Designing a minibinder for a winged helix-turn-helix regulator

The target is a winged helix-turn-helix transcriptional regulator from a Bdellovibrionales bacterium. Its binding site spans helices, strands and their connecting loops, and faces the strands of an 81-residue minibinder. All structures and outcomes here are model predictions, untested by experiment.

Target sequence: MAAVVVNKRQAKEVSEIFKSFSHPSRLLMLCRLSDGACSVQELQDACGLEQAPTSQFLARLRKEGRVVGERHGNQVLYSLTDPRMIELLKTLYRLYCDA

Starting binder: SDVAAEAERLAEEAKRERTQESLARAVDYARAHRDELGEAFSELPNRRGSTWYHIIVGGRVHIIQRDPDGRYRLLGSRRLQ

Co-folded model of the target and the binder:
Amino acid sequence: MAAVVVNKRQAKEVSEIFKSFSHPSRLLMLCRLSDGACSVQELQDACGLEQAPTSQFLARLRKEGRVVGERHGNQVLYSLTDPRMIELLKTLYRLYCDA
Amino acid sequence: SDVAAEAERLAEEAKRERTQESLARAVDYARAHRDELGEAFSELPNRRGSTWYHIIVGGRVHIIQRDPDGRYRLLGSRRLQ
Repeated sequence: MAAVVVNKRQAKEVSEIFKSFSHPSRLLMLCRLSDGACSVQELQDACGLEQAPTSQFLARLRKEGRVVGERHGNQVLYSLTDPRMIELLKTLYRLYCDA
Repeated sequence: SDVAAEAERLAEEAKRERTQESLARAVDYARAHRDELGEAFSELPNRRGSTWYHIIVGGRVHIIQRDPDGRYRLLGSRRLQ
């Protein structure tokens, strides 16, 4: 028997994750972050945006708790905080982009 | 649990000291107790040849990377919401 595996609280949490994917530039940033820690410049390159809008999207990800930054030398590198998000992004890539 | 508390202590020590030894101790302990830590510990290869360790204890996530040459780096630590 298939059971309902998602309650209302879980549905809200998962819905917020999908909102993070709903803008192409934000999705490109998340995909790049799933590939390895990266600087703002590397995120600009991945999403094709100028520095200011890239930094604004990154600031939103930071506020949402989805990334953390750490200084390494003369730049800050950003990493995804949720390993489940990393696995989800890898799965989406495998299903939709790798074929 | 006592495992989660020790993993937290080692992760906080690694955050403070940032030495190869302290980072390795935090990762090695978490890996050795992954069954007890469950979802609080994740070990993921990335596409750049490094391995990411997420240690989620004490209301924080600690992200430690081991590079192919065996060196560790603290990628970040932050309080979870």

Each candidate is made from, and compared with, the best design so far, called the parent sequence. Mutations always refer to the binder.

1. Q: P45E replaces a strand proline whose backbone hydrogen-bonds to target K90. Which is predicted to bind more tightly, candidate or parent? A: Neither; they look equivalent, and the parent stays. Glutamate keeps the bond, probably because it needs only the main chain.

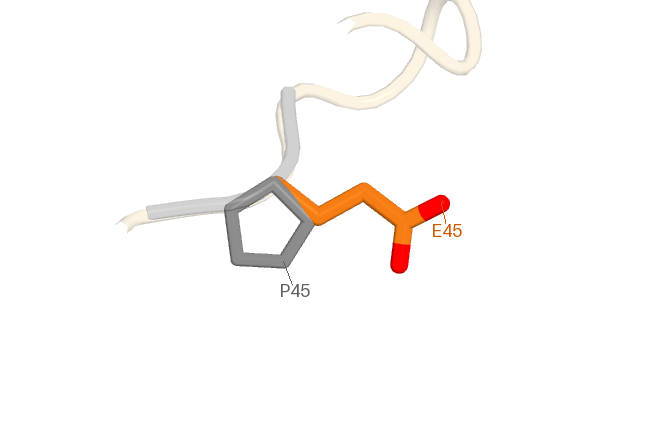
P45E, with the old side chain gray and the new orange; target residues, blue in these close-ups, are too distant to appear here. These views use one predicted model apiece and draw its polar contacts as dashes; a bond that most other predictions lack is treated as absent in the text.

2. Q: R48I replaces a loop arginine that forms a salt bridge with target D35 and lies near the like-charged R32. Does the candidate retain less predicted affinity? A: Yes, so it is dropped. Isoleucine makes no lasting target contact, suggesting that the attraction to D35 outweighs any repulsion from R32.

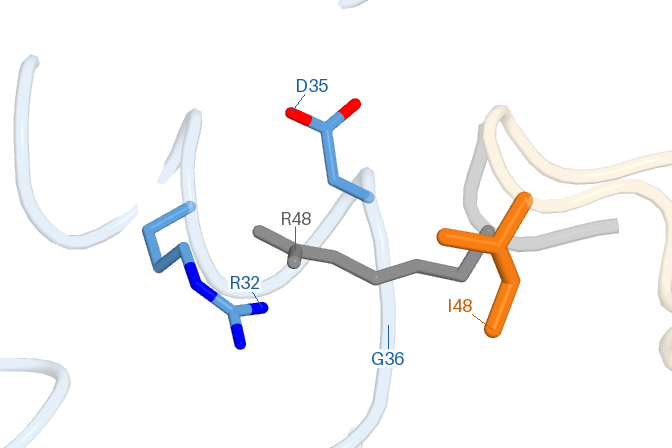
R48I beside target R32, D35 and G36.

3. Q: V61N changes a strand valine resting against target T81. Does it improve predicted binding? A: No, it makes binding far worse and is discarded. The model cannot place this binder reliably. Asparagine is polar and favors strands less than valine does, so it may unsettle the sheet.

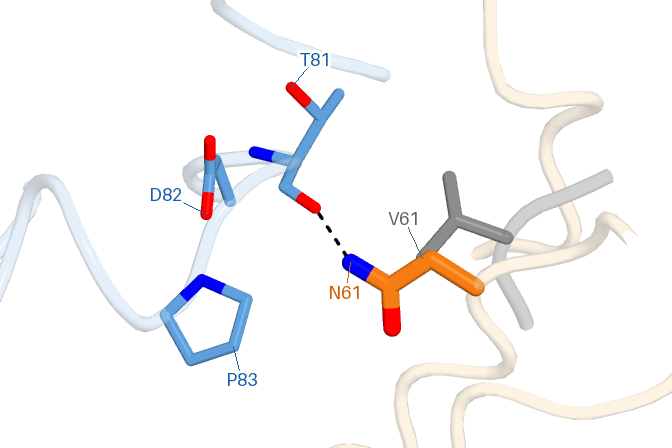
V61N near target T81, D82 and P83.

4. Q: S42W+L74Y changes two strand residues: S42 touches target P83, and L74's backbone hydrogen-bonds to target H72. Does the pair render the binder less effective in the model? A: No, more effective, and this becomes the parent sequence. W42 covers both P83 and R84, while Y74 keeps the backbone bond. Elsewhere, binder R48 gains contact with target R32, and binder R78 loses a bond to target V67. The broad tryptophan ring plausibly helps, but the two mutations' effects are not separated.

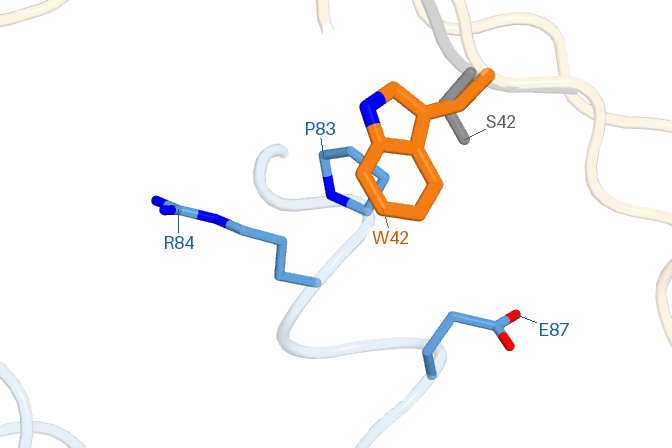
S42W with target P83, R84 and E87.

5. Q: R78F replaces a strand arginine that hydrogen-bonds to the backbone of target G65 and lies against V68 and T81. True or false: the candidate is predicted to bind less tightly. A: True, much less tightly, so R78 stays. Phenylalanine touches V68 and T81 but loses G65. Its rigid ring may fit poorly here.

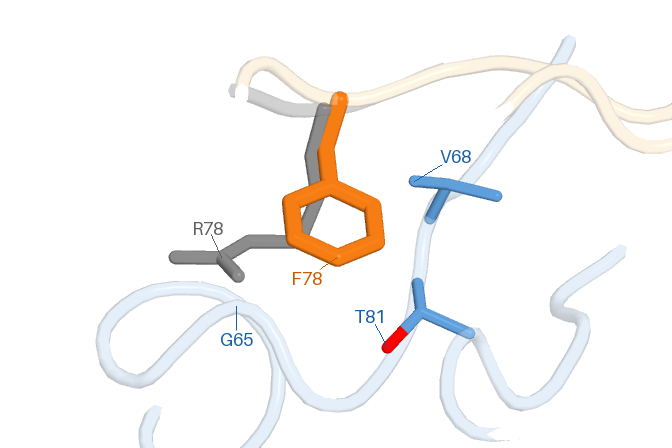
R78F among target G65, V68 and T81.

6. Q: W42M replaces the tryptophan lying over target P83 and R84. How is the predicted outcome best characterised? A: Severely impaired binding, with no dependable docking position; W42 stays. Losing the flat aromatic surface may matter, though that hardly explains such a collapse, since the starting binder docks with serine here.

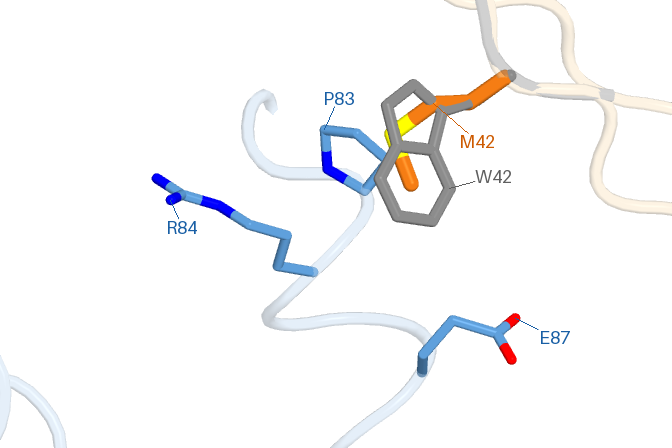
W42M overlaid on the parent's pose, near target P83, R84 and E87.

7. Q: Q65A shortens a strand glutamine that only grazes target A37. Which is predicted to bind more tightly, candidate or parent? A: The parent, by a wide margin, and it is kept. Alanine has no stable target contact. Binder R47 loses its backbone bond to target D35, and binder W52 shifts from S34 and D35 toward A37. The glutamine may therefore help position its neighbors.

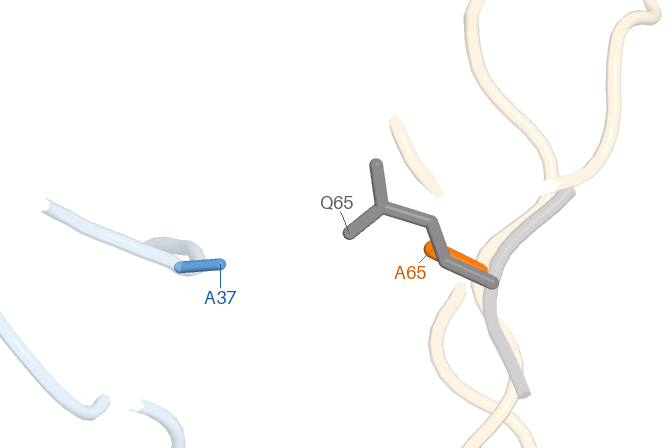
Q65A next to target A37.

8. Q: R47Q alters a loop arginine that holds target D35 by a salt bridge and a backbone hydrogen bond, and also touches Y93. Does the candidate retain less predicted affinity? A: Yes, and it is set aside. Glutamine still bonds to D35 through its backbone, but the salt bridge and Y93 contact vanish. Both charge and reach appear useful.

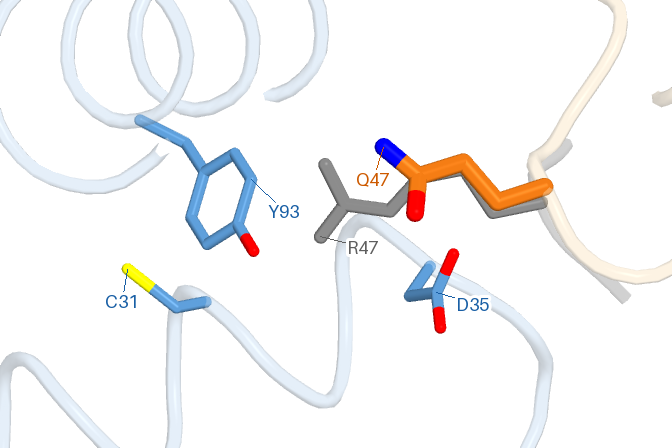
R47Q with target C31, D35 and Y93.

9. Q: R47V+V61A replaces that same arginine and trims the valine now just brushing target T81. Does this improve predicted binding? A: No, it makes binding far worse, and neither mutation is kept. V47 merely rests against D35, and A61 loses steady contact. Binder L44 also lets go of target E87, and binder R48 stops packing against R32 and D35. Either mutation could be responsible.

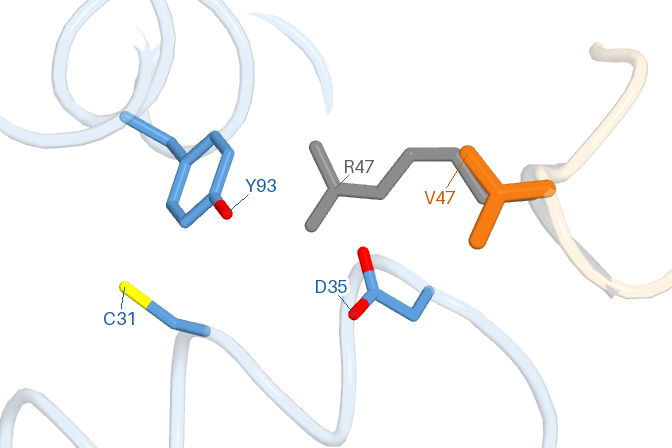
R47V with target C31, D35 and Y93.

10. Q: L44Y enlarges a strand leucine nestled against target P83, I86 and E87. Does it render the binder less effective in the model? A: Yes, so L44 stays. Tyrosine keeps P83 and I86 but loses E87. The smaller, branched leucine probably matches this helix surface better.

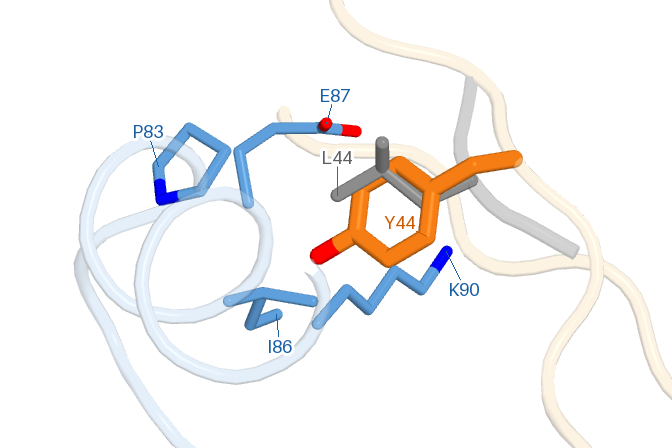
L44Y facing target P83, I86, E87 and K90.

11. Q: G76R adds a long side chain to a strand glycine that skims target V68 and E70. True or false: predicted binding is weaker. A: True, far weaker, and the candidate is rejected. No convincing complex emerges. Despite the nearby acidic E70, there is probably no room for arginine.

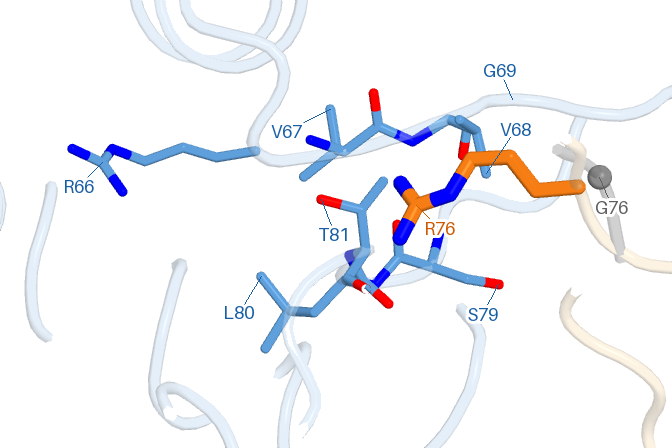
G76R overlaid on the parent's pose, near target V68, G69, S79 and T81.

12. Q: N46H+R47K changes an asparagine touching target D35 and G36, along with the arginine that engages D35 and Y93. What is the predicted outcome? A: Greatly impaired binding, so the parent stands. The binder's placement becomes uncertain. Lysine preserves the charge, so charge alone seems insufficient for this pair, though histidine's bulk could equally be at fault.

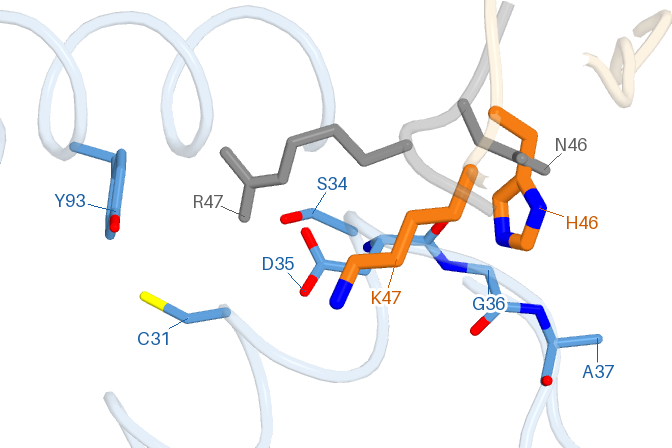
N46H+R47K overlaid on the parent's pose, around target D35, G36 and Y93.

13. Q: W52Q replaces a strand tryptophan lying across target S34, D35, G36 and I86. Which is predicted to bind more tightly, candidate or parent? A: The candidate, which becomes the parent sequence. Glutamine only brushes G36, A37, S79 and I86. However, binder N46 gains a hydrogen bond to D35's backbone, and binder R47 rearranges its D35 bond and gains a salt bridge to target D98. Binder H54 loses its bond to target L80. Removing bulk may let the neighboring loop settle better.

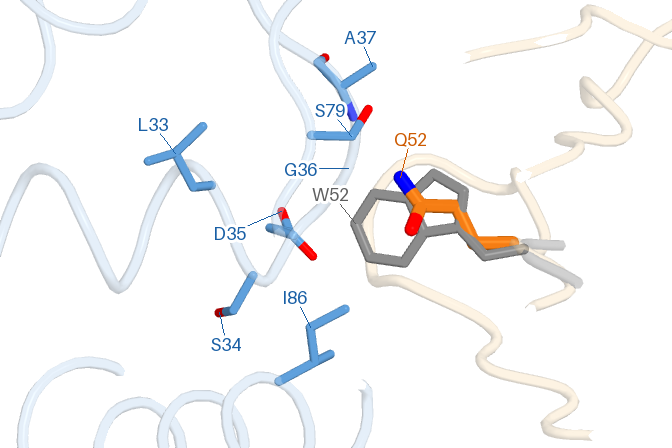
W52Q near target S34, D35, G36, A37, S79 and I86.

14. Q: H54F replaces a strand histidine touching target T81 and P83. Does the candidate retain less predicted affinity? A: No, it holds more and is carried forward. Phenylalanine keeps both contacts and adds I86, while binder Q52 settles against target G36. With histidine's hydrogen bond already gone, a nonpolar ring likely suits this patch better.

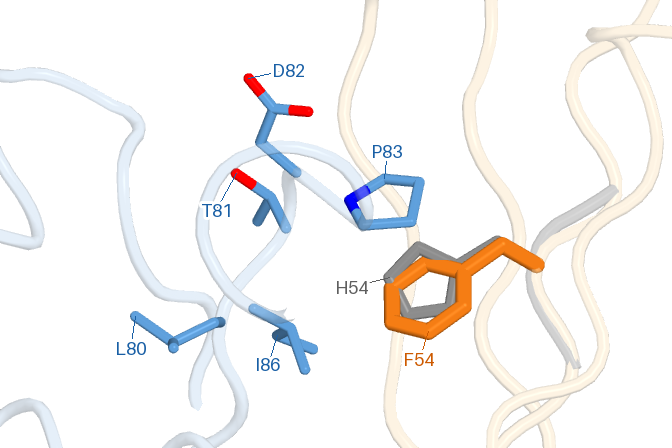
H54F against target T81, P83 and I86.

15. Q: W42E puts an acid in place of the tryptophan covering target P83 and R84. Does it improve predicted binding? A: No, it makes binding worse, and W42 remains. Glutamate touches only P83 and forms no salt bridge with R84. As with methionine, the aromatic surface seems to be missed.

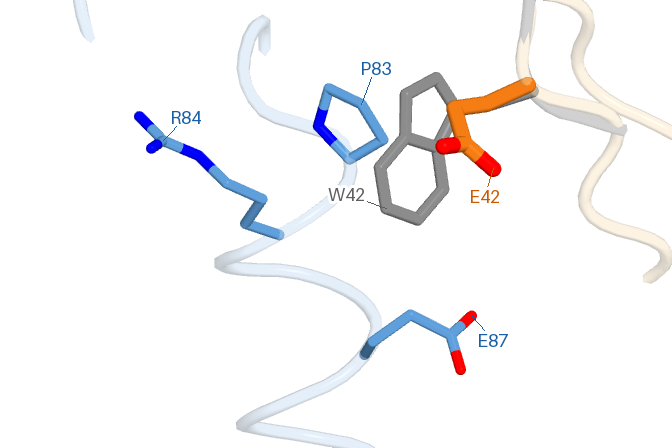
W42E with target P83, R84 and E87.

16. Q: R78T shortens the arginine that bonds to target G65's backbone and touches T81. Does it render the binder less effective in the model? A: No, about equally effective, and the parent stays. Threonine contacts V68 and T81 without the G65 bond, just as phenylalanine does. Ring bulk may thus explain R78F better than the lost bond, although the parent has since changed.

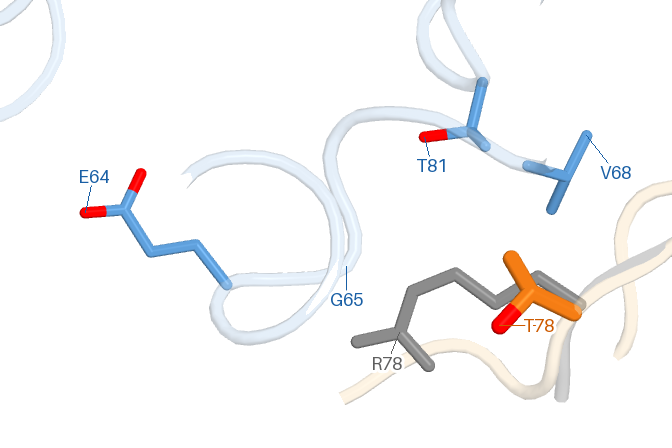
R78T among target E64, G65, V68 and T81.

The best design overall carries S42W+W52Q+H54F+L74Y. It is predicted to bind far better than the starting binder, with a confidently modelled interface.

Final binder: SDVAAEAERLAEEAKRERTQESLARAVDYARAHRDELGEAFWELPNRRGSTQYFIIVGGRVHIIQRDPDGRYRYLGSRRLQ

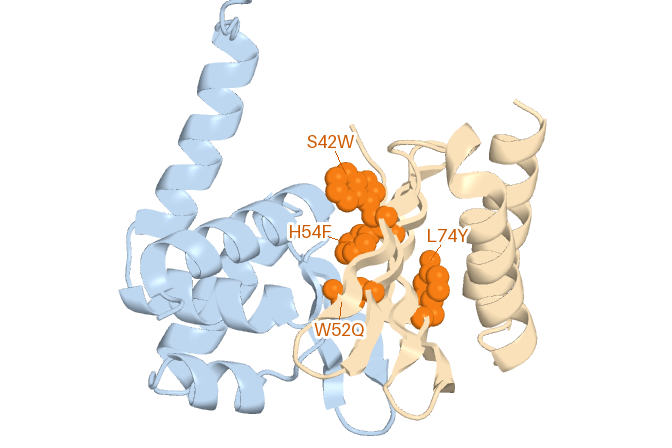
The final complex, with the target pale blue, the binder pale orange and side chains changed from the start as orange spheres.

What does this target want from a binder? The predictions favor nonpolar cover around target P83 and I86: tryptophan at binder position 42, leucine at 44 and phenylalanine at 54. Around target D35 they favor arginines at binder 47 and 48, with N46 alongside and glutamine rather than tryptophan at 52. Binder Q65, which ends up bonded to the backbone of target A37, and V61 are worth keeping. Binder positions 45 and 74 bond through their backbones, and 45 accepts proline or glutamate, while 78 accepts arginine or threonine.

The predictions disfavor a long side chain at binder 76, the aromatic replacements tried at 44 and 78, methionine or glutamate at 42, asparagine at 61, and removing the positive charge at 47 or 48.